The target, a nonstructural protein from unclassified Microviridae, or possibly one domain of it: MQTKAVSVFDKKTGLYSDPFFVRHLGDALRQWDIVRKNPDTKYGKNPEDFDLFTVGVFDDESGELIKEKPQHIASGV

The starting binder, an antibody Fv: VH: QVQLQHSGGGLEQPGGSLRISCAASGFTFSNHDMSWVRQAPGKGLQWVSTIEAGGGETHYADSVRGRFTVSRDTSKNMVYLQMNSLRVEDTALYYCVKIEFRNHFWGQGTLVTVSS VL: DIQMTQSPATLSVSPGETVTLSCRASQSVYEALAWYRHKAGQAPMILVSGATTRASGAPARFSGSGYGTEFTLTITSLQSEDFAVYYCLQILDYPYTFGQGTKVEVK

Computed backbone of the complex, before any changes:
């Protein structure tokens, strides 16, 4: 089974967060929509500062973490 | 550059079987989901099947579930669609597609005709 | 299943016009929407991914907008190759589903 590595890019710092892993990108979009709209979160306070990217894949049978070029999938706003 | 090369189309009778194939190049095949999309004559585009990377979890449109099997061979960079119990409505141009969130790449398609 | 409904079904326009095509999802697909141009005899060409991002290789005259359930594709200054059928596609959940298409034809 492979999972997608997803990271939040902070446009102010130029840094990617530690990745989190999802089975399907739809799950990442649902979770992102919750946090970017919640003003009590770092992301919801200034959502224009953040973008969501895929950054790789994890394979649970081989134990391999496979890097990929970051690909934008959603914005904060 | 991504290339998706089709083979294996043709004419078959209702109830028959056919296997179509897609050879992939220009990307790390083992890391990417692969899909089949079809267009019947005079109709729009219809998603048929996806095989996920890694363990190869498979997904099917209701109209083909139980009759079609998608598979892949990572050593040969091949995607296959085994079509059993063919029906006339399966007549279509079949596309192999690399569908990712941002990057969608299409083969040129192979024609499958099912008629008596 | 998520149903995608495109409007209009057919659009008759002249070269050089600006047009807007619509796509509606039966439930939120967030940003998980793509637009395609499909000319007879060719493979579909992706124009927009992620609802708003113009695809690499797509002409600058194409732009996408929308989020959730309502999406639009705008084509400024139609060219001869733009008389084709356009599809939206959601990739949020299986089964992936296309809209029924909008045919853009010369007036």
């Amino acid at each position: 089974m492979q999972t997608k590595a997803v990271s939040v890019f902070d446009k102010k710092t130029g840094l990617y967060s530690d990745p989190f892993f999802v089975r399907h990108l739809g799950d990442a979009l649902r979770q992102w929509d919750i946090v970017r709209k919640n003003p009590d979160t770092k992301y919801g306070k200034n959502p224009e500062d953040f973008d969501l990217f895929t950054v790789g894949v994890f394979d649970d049978e081989s134990g391999e973490l496979i890097k990929e070029k970051p690909q934008h999938i959603a914005s904060g706003v | 550059q991504v290339q998706l090369q089709h083979s294996g189309g043709g004419l078959e009778q209702p109830g028959g079987s056919l296997r179509i194939s897609c050879a992939a190049s220009g990307f790390t095949f083992s890391n990417h989901d692969m899909s089949w999309v079809r267009q019947a004559p005079g109709k729009g585009l219809q998603w048929v099947s996806t095989i996920e990377a890694g363990g190869g979890e498979t997904h099917y449109a209701d109209s083909v579930r139980g009759r079609f099997t998608v598979s892949r061979d990572t050593s040969k960079n091949m995607v296959y669609l085994q079509m059993n119990s063919l029906r006339v409505e399966d007549t279509a141009l079949y596309y192999c597609v690399k569908i990712e969130f941002r990057n969608h790449f299409w083969g040129q398609g192979t024609l499958v005709t099912v008629s008596s | 299943d998520i149903q995608m409904t495109q409007s209009p079904a057919t659009l008759s326009v002249s070269p050089g016009e600006t047009v807007t095509l619509s796509c509606r999802a039966s439930q939120s697909v967030y940003e998980a929407l793509a637009w395609y141009r499909h000319k007879a005899g060719q493979a579909p060409m992706i124009l927009v991914s992620g609802a708003t991002t113009r695809a690499s290789g797509a002409p600058a005259r194409f732009s996408g907008s929308g989020y959730g359930t309502e999406f639009t594709l705008t084509i400024t200054s139609l060219q001869s190759e733009d008389f084709a059928v356009y599809y939206c596609l959601q990739i949020l959940d299986y089964p992936y589903t296309f809209g029924q298409g909008t045919k853009v034809e010369v007036k």

The site includes a helical face carrying L25, G26, L29, R30, D33 and R36, the adjoining loop residues R23 and H24, and a strand running from Q71 to A74. Target residues have no prefix, while H: and L: mark the antibody's heavy and light chains, each numbered sequentially.

At the start, H:E52 and H:E57 form salt bridges with R23, H:F101 rests on L25, L29 and I73, and H:R102 meets Q71 and H72. L:Y30 and L:L92 lie against the helix, while L:E31 pairs with R36 and L:D93 with R30.

All structures and binding effects described here are computed, not measured. Each candidate is compared with the parent sequence, meaning the best design up to that point.

What does L:L92F do in CDR-L3? Predicted binding is stronger. The leucine lies against G26 and L29; the phenylalanine stays on G26 and hydrogen-bonds to H24 through its backbone. L:Y96 also settles against H24, though the L:D93 salt bridge to R30 is lost. A flat ring may suit the helix surface exposed at a glycine. This candidate becomes the parent sequence.

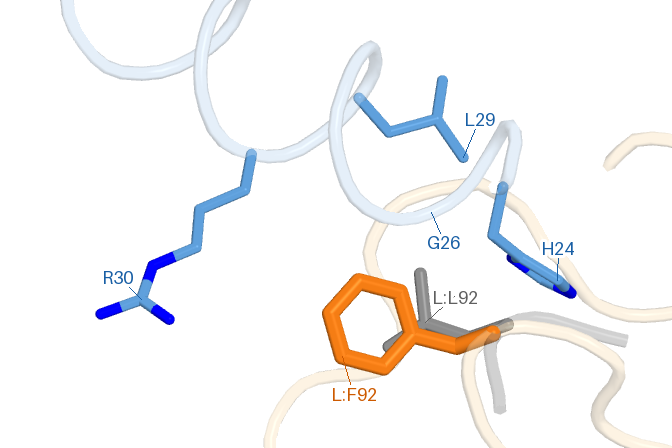
L:L92F beside target H24, G26, L29 and R30, with the old side chain gray, the new one orange and the target's residues blue. In every panel, a dashed line is a polar contact in that particular model; the text goes by what most predictions agree on, which may be fewer bonds.

How do H:R102K, L:I91P and L:F92W fare together? Predicted binding is much weaker, and the complex cannot be modelled reliably. Lysine keeps the charge but lacks the branched tip of the arginine, which lies on Q71 and hydrogen-bonds to H72. Proline constrains the loop near H24, and tryptophan adds bulk over G26. Any of these could be responsible.

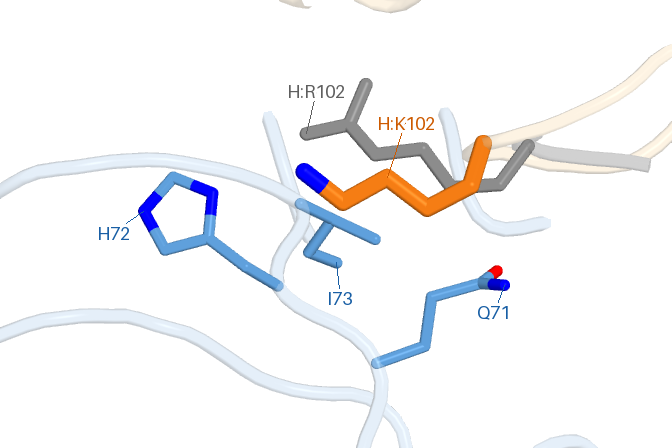
H:R102K laid onto the parent's pose, with target Q71, H72 and I73.

What follows from H:N31H, H:A53Q and L:Y30R? The candidate has much weaker predicted binding and an uncertain placement. The heavy-chain changes enlarge residues that touch I66 and graze Q2, respectively. L:Y30R exchanges a ring lying across L29, R30 and D33 for a positive charge that R30 might repel, but the effects cannot be separated.

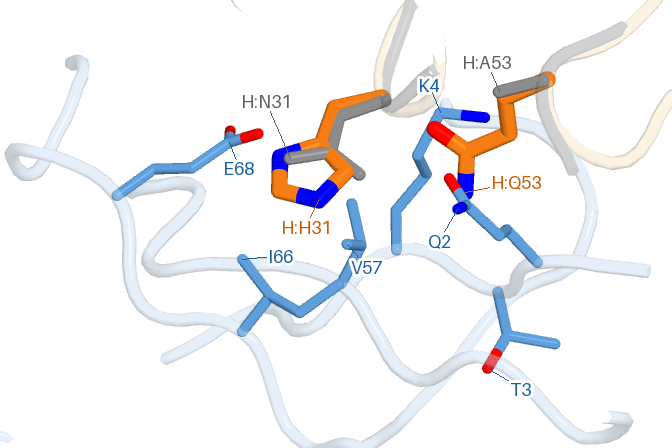
H:N31H and H:A53Q laid onto the parent's pose, near target Q2, K4, V57 and I66.

And L:A32I on its own? Predicted binding is much weaker, with no dependable model of the complex. This CDR-L1 alanine only brushes L29. A larger hydrophobic group might seem a way to improve that contact, but the result suggests too little room for a branched side chain.

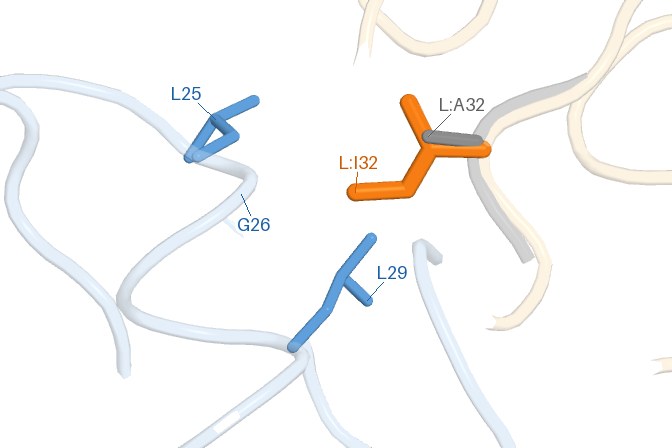
L:A32I laid onto the parent's pose, with target L25, G26 and L29.

What about L:Y30Q? This change alone leaves predicted binding much weaker and the binding position unresolved. Glutamine can form hydrogen bonds, but it cannot reproduce the broad, rigid surface that tyrosine presents to L29, R30 and D33. The fit of that ring probably matters.

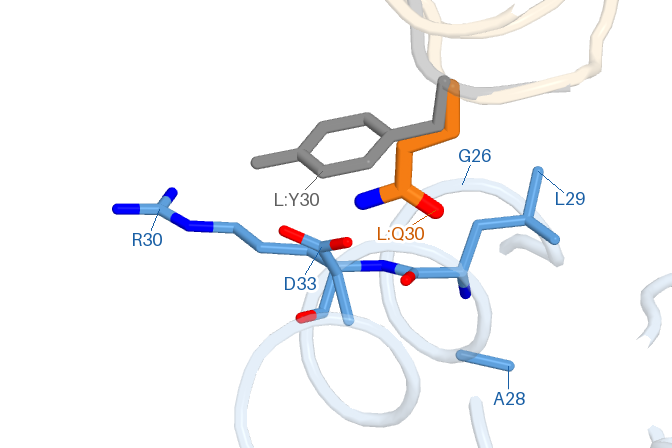
L:Y30Q laid onto the parent's pose, near target L29, R30 and D33.

What happens with H:F101Y and L:A32V? Binding is predicted to be much weaker, and no trustworthy arrangement emerges. Tyrosine brings a polar hydroxyl to a ring nestled among the hydrophobic L25, L29 and I73. Valine, like isoleucine before it, may crowd the space by L29. Either could explain the loss.

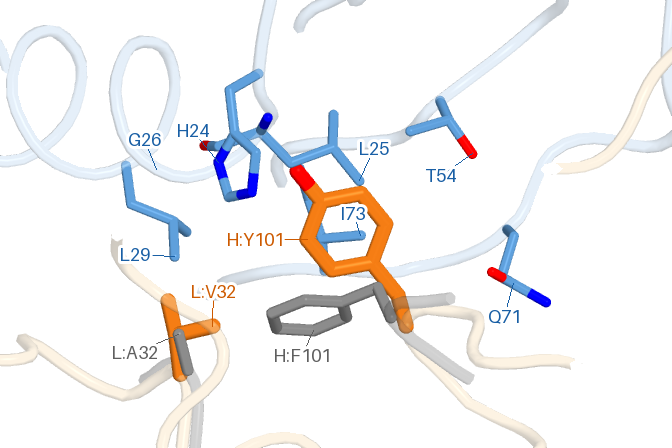
H:F101Y and L:A32V laid onto the parent's pose, near target L25, L29 and I73.

How does the combination of H:G54T, H:R102L and L:Y30F compare? Predicted binding is much weaker, with the antibody's placement in doubt. Threonine restricts a glycine whose backbone hydrogen-bonds to that of M1, leucine cannot make the arginine's side-chain bonds to H72, and phenylalanine drops the tyrosine hydroxyl. With all changed at once, the hydroxyl's importance remains unknown.

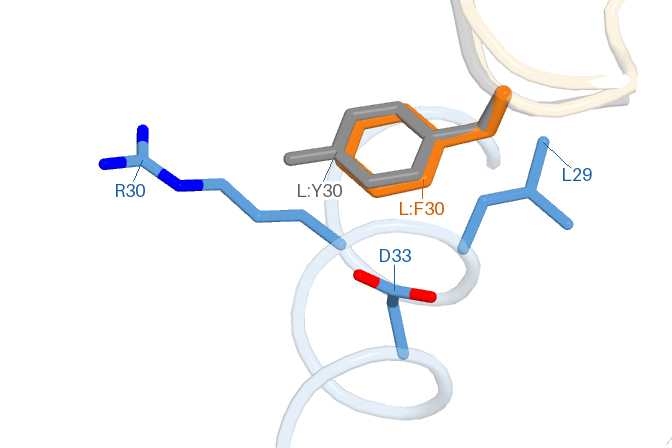
L:Y30F laid onto the parent's pose, with target L29, R30 and D33.

What comes of H:N31S, H:N103D and L:E31N? Together they give stronger predicted binding. H:S31 lightly touches Q2, V57, I66 and E68, where asparagine rested on I66, and position H:103 still only grazes Q71. L:N31 gives up the glutamate's salt bridge to R36 and hydrogen-bonds to the backbone of I73. An amide suits an exposed strand backbone, although no single change can be credited. All three enter the parent sequence.

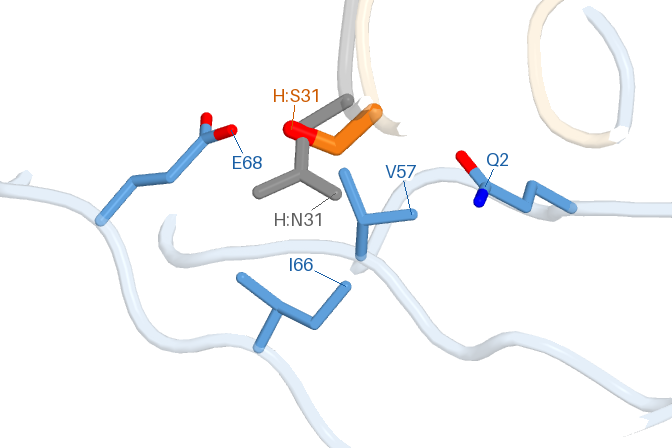
H:N31S with target Q2, V57, I66 and E68.

Where do L:I91V and L:F92L lead? Predicted binding is weaker. Valine loses the isoleucine's faint touch on H24, and the restored leucine keeps G26 but not the backbone bond to H24. L:Y94 and L:Y96 also leave H24, and a salt bridge between H:D33 and K4 disappears. The smaller side chains may hold CDR-L3 less well against the target, consistent with the earlier preference for phenylalanine.

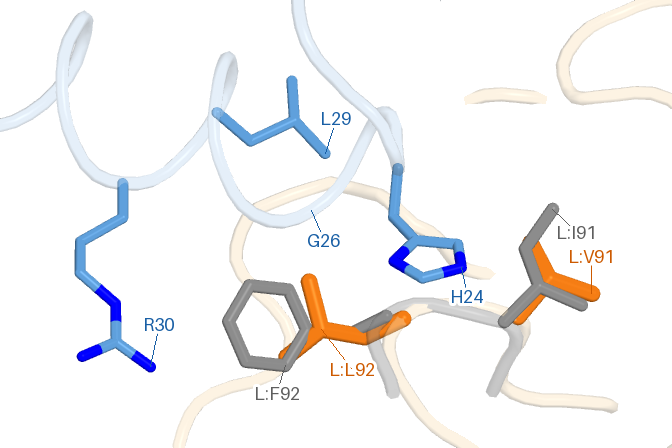
L:F92L and L:I91V with target H24, G26, L29 and R30.

What is the effect of L:Y30W? It makes predicted binding much weaker. Yet tryptophan keeps the contacts with L29, R30 and D33 and adds a hydrogen bond to D33, while L:N31 gains contact with L29. These contacts do not explain the result. The position may need tyrosine's particular shape, beyond simply an aromatic ring.

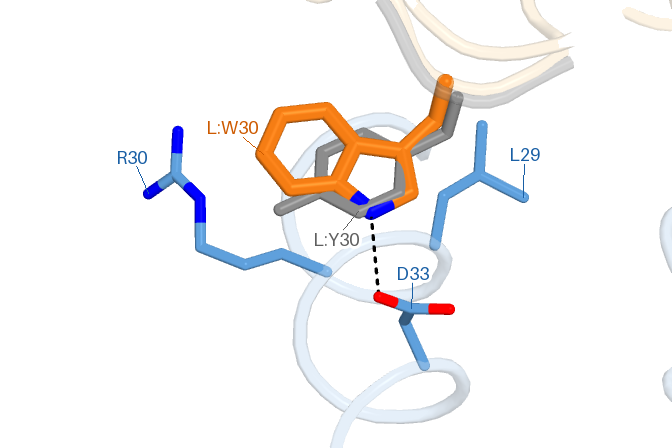
L:Y30W with target L29, R30 and D33.

How do H:S31F and L:N31M perform? Much weaker binding is predicted, without a reliable structure for the complex. Phenylalanine may be too bulky where serine just fits among Q2, V57, I66 and E68. Methionine, meanwhile, has no amide to offer the I73 backbone.

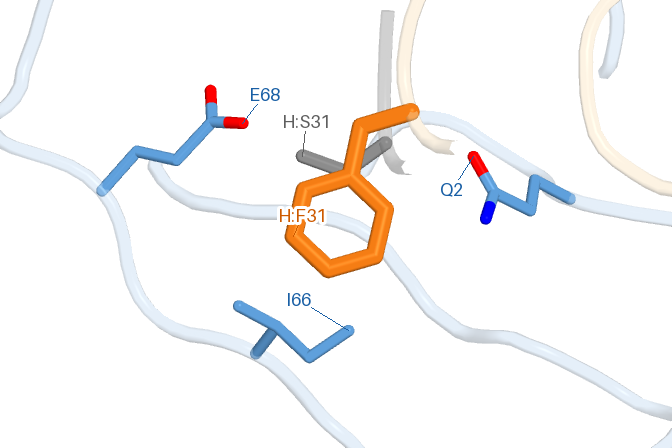
H:S31F with target Q2, I66 and E68.

What do H:D33E and H:A53G bring? Predicted binding is stronger. The aspartate's salt bridge to K4 goes, and the glutamate finds no lasting partner, while glycine skims Q2 much as alanine did. The gains appear elsewhere: H:S31 rests on V57, and H:E100 hydrogen-bonds to Q71. The pair may let the heavy-chain loops settle differently, and both changes join the parent sequence.

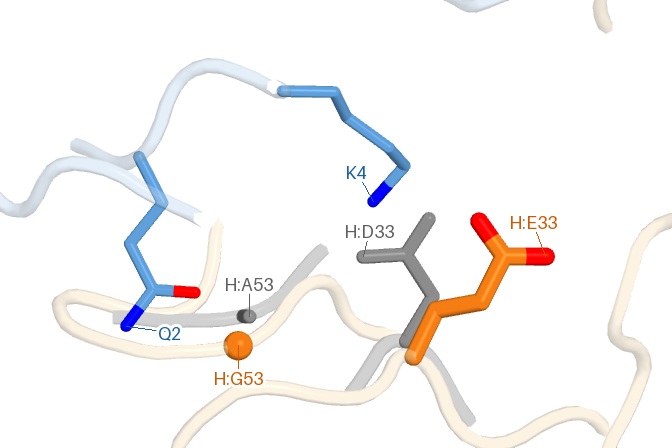
H:A53G and H:D33E with target Q2 and K4.

What about H:T28F with L:Y30D? Predicted binding is much weaker, and the modelled placement is unreliable. Phenylalanine adds bulk where threonine only just reaches I66. Aspartate could in principle pair with R30, but it removes the ring from L29 and brings negative charge near D33. Losing the tyrosine may be explanation enough.

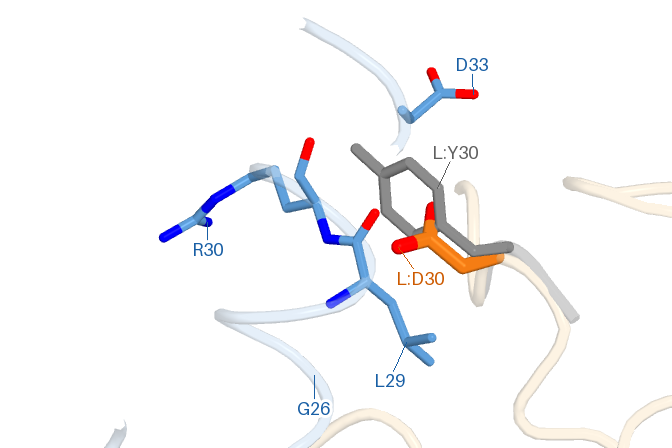
L:Y30D laid onto the parent's pose, with target G26, L29, R30 and D33.

How does a candidate carrying H:S31G, H:F101L and L:Y30N do? Its predicted binding is much weaker, with no convincing fit to the target. Glycine removes the side chain resting on V57 and I66. The other changes take away both rings that meet L29, probably leaving that hydrophobic patch poorly covered.

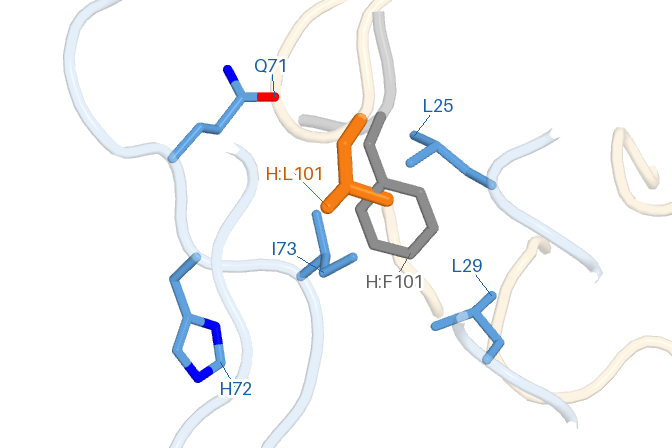
H:F101L laid onto the parent's pose, near target L25, L29 and I73.

What results from H:S31G, H:G53P and L:F92I? Predicted binding comes out much weaker. Glycine abandons V57 and I66 and only brushes Q2, against which the proline now sits. Isoleucine touches G26 and L29, where the parent's phenylalanine now meets only G26, and the L:D93 salt bridge to R30 returns. However, L:Y30 leaves L29 and H:E100 loses Q71. These losses may outweigh the new contacts.

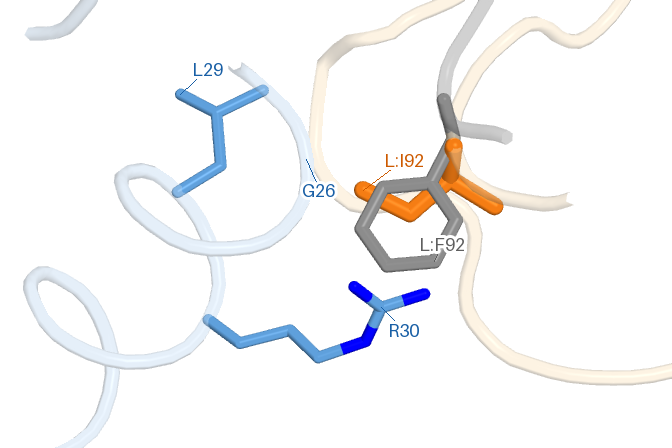
L:F92I with target G26, L29 and R30.

What does H:R102L do by itself? The prediction is much weaker binding. Leucine still lies against Q71, but the arginine's hydrogen bonds to H72, including the one to its backbone, are gone. The H:E100 bond to Q71 and the H:S31 contact with I66 also lapse. This strand seems to need hydrogen-bond donors as well as a surface to rest on.

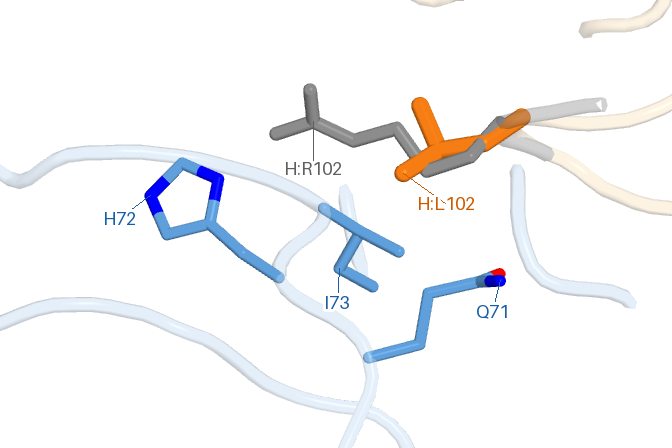
H:R102L with target Q71, H72 and I73.

How do H:F101M and L:N31K work out? They leave predicted binding much weaker. Methionine keeps L29 and I73 but misses L25, so a flexible chain appears to fill this patch less fully than the ring. Lysine lies against A74 in place of the asparagine's bond to the I73 backbone, and H:E100 again loses Q71. Both changes could contribute.

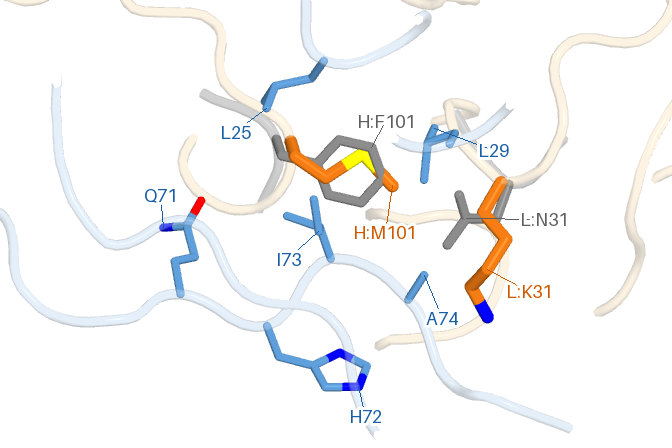
H:F101M and L:N31K near target L25, L29, Q71, I73 and A74.

And H:G53N with H:F101H? Predicted binding is much weaker, and where the antibody would sit is unclear. Asparagine adds a side chain beside Q2 and may restrict CDR-H2. Histidine keeps a ring, but a smaller, more polar one that is probably a poor match for L25, L29 and I73.

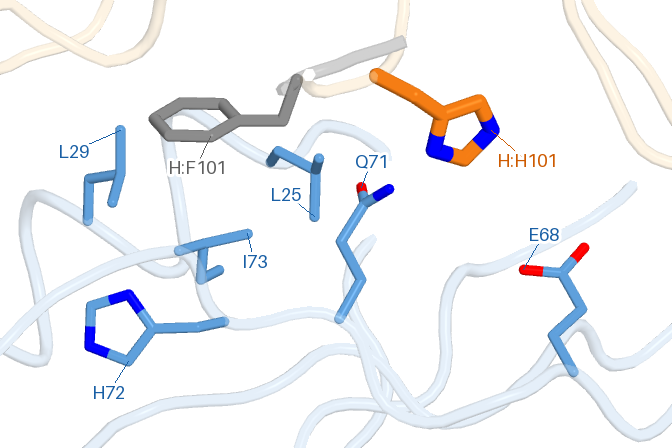
H:F101H laid onto the parent's pose, near target L25, L29 and I73.

Which design is best overall? It is the one carrying H:N31S, H:D33E, H:A53G, H:N103D, L:E31N and L:L92F. Its predicted binding is much stronger than that of the starting antibody, and its interface is modelled with confidence.

Its sequence is: VH: QVQLQHSGGGLEQPGGSLRISCAASGFTFSSHEMSWVRQAPGKGLQWVSTIEGGGGETHYADSVRGRFTVSRDTSKNMVYLQMNSLRVEDTALYYCVKIEFRDHFWGQGTLVTVSS VL: DIQMTQSPATLSVSPGETVTLSCRASQSVYNALAWYRHKAGQAPMILVSGATTRASGAPARFSGSGYGTEFTLTITSLQSEDFAVYYCLQIFDYPYTFGQGTKVEVK

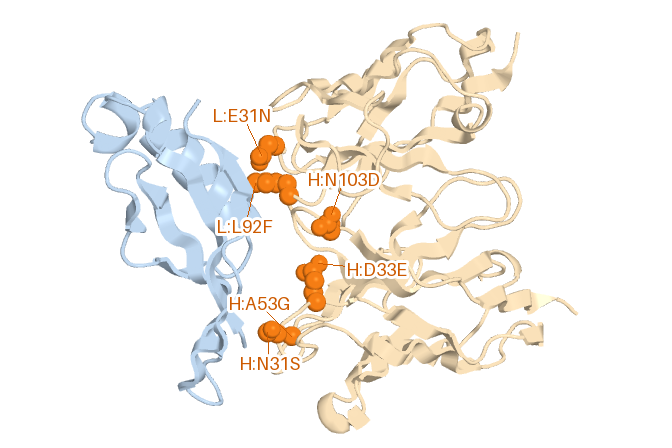
The whole final complex, with the target pale blue, the binder pale orange and the side chains that differ from the start as orange spheres.

What does this target want from a binder? The predictions favor aromatic rings fitted to the helix and its neighbors: phenylalanine at H:101 on L25, L29 and I73, tyrosine at L:30 across L29, R30 and D33, and phenylalanine at L:92 over G26. Single changes support the choices at L:30 and L:92, whereas H:101 is only ever changed alongside other positions.

Around these rings, the predictions favor polar partners for the Q71 to A74 strand, most clearly arginine at H:102 for H72. L:N31 bonds to the I73 backbone and H:E100 to Q71, while a small serine at H:31 fits against V57 and I66. The salt bridges from H:E52 and H:E57 to R23, the L:Y67 hydrogen bond to D33 and the L:Y94 contact with H24 complete the main interface, though none of these residues is varied.

The predictions argue against enlarging L:A32, replacing L:Y30 even with tryptophan, or making H:102 hydrophobic. They also caution against judging a change by salt bridges alone, since each improved candidate gives one up.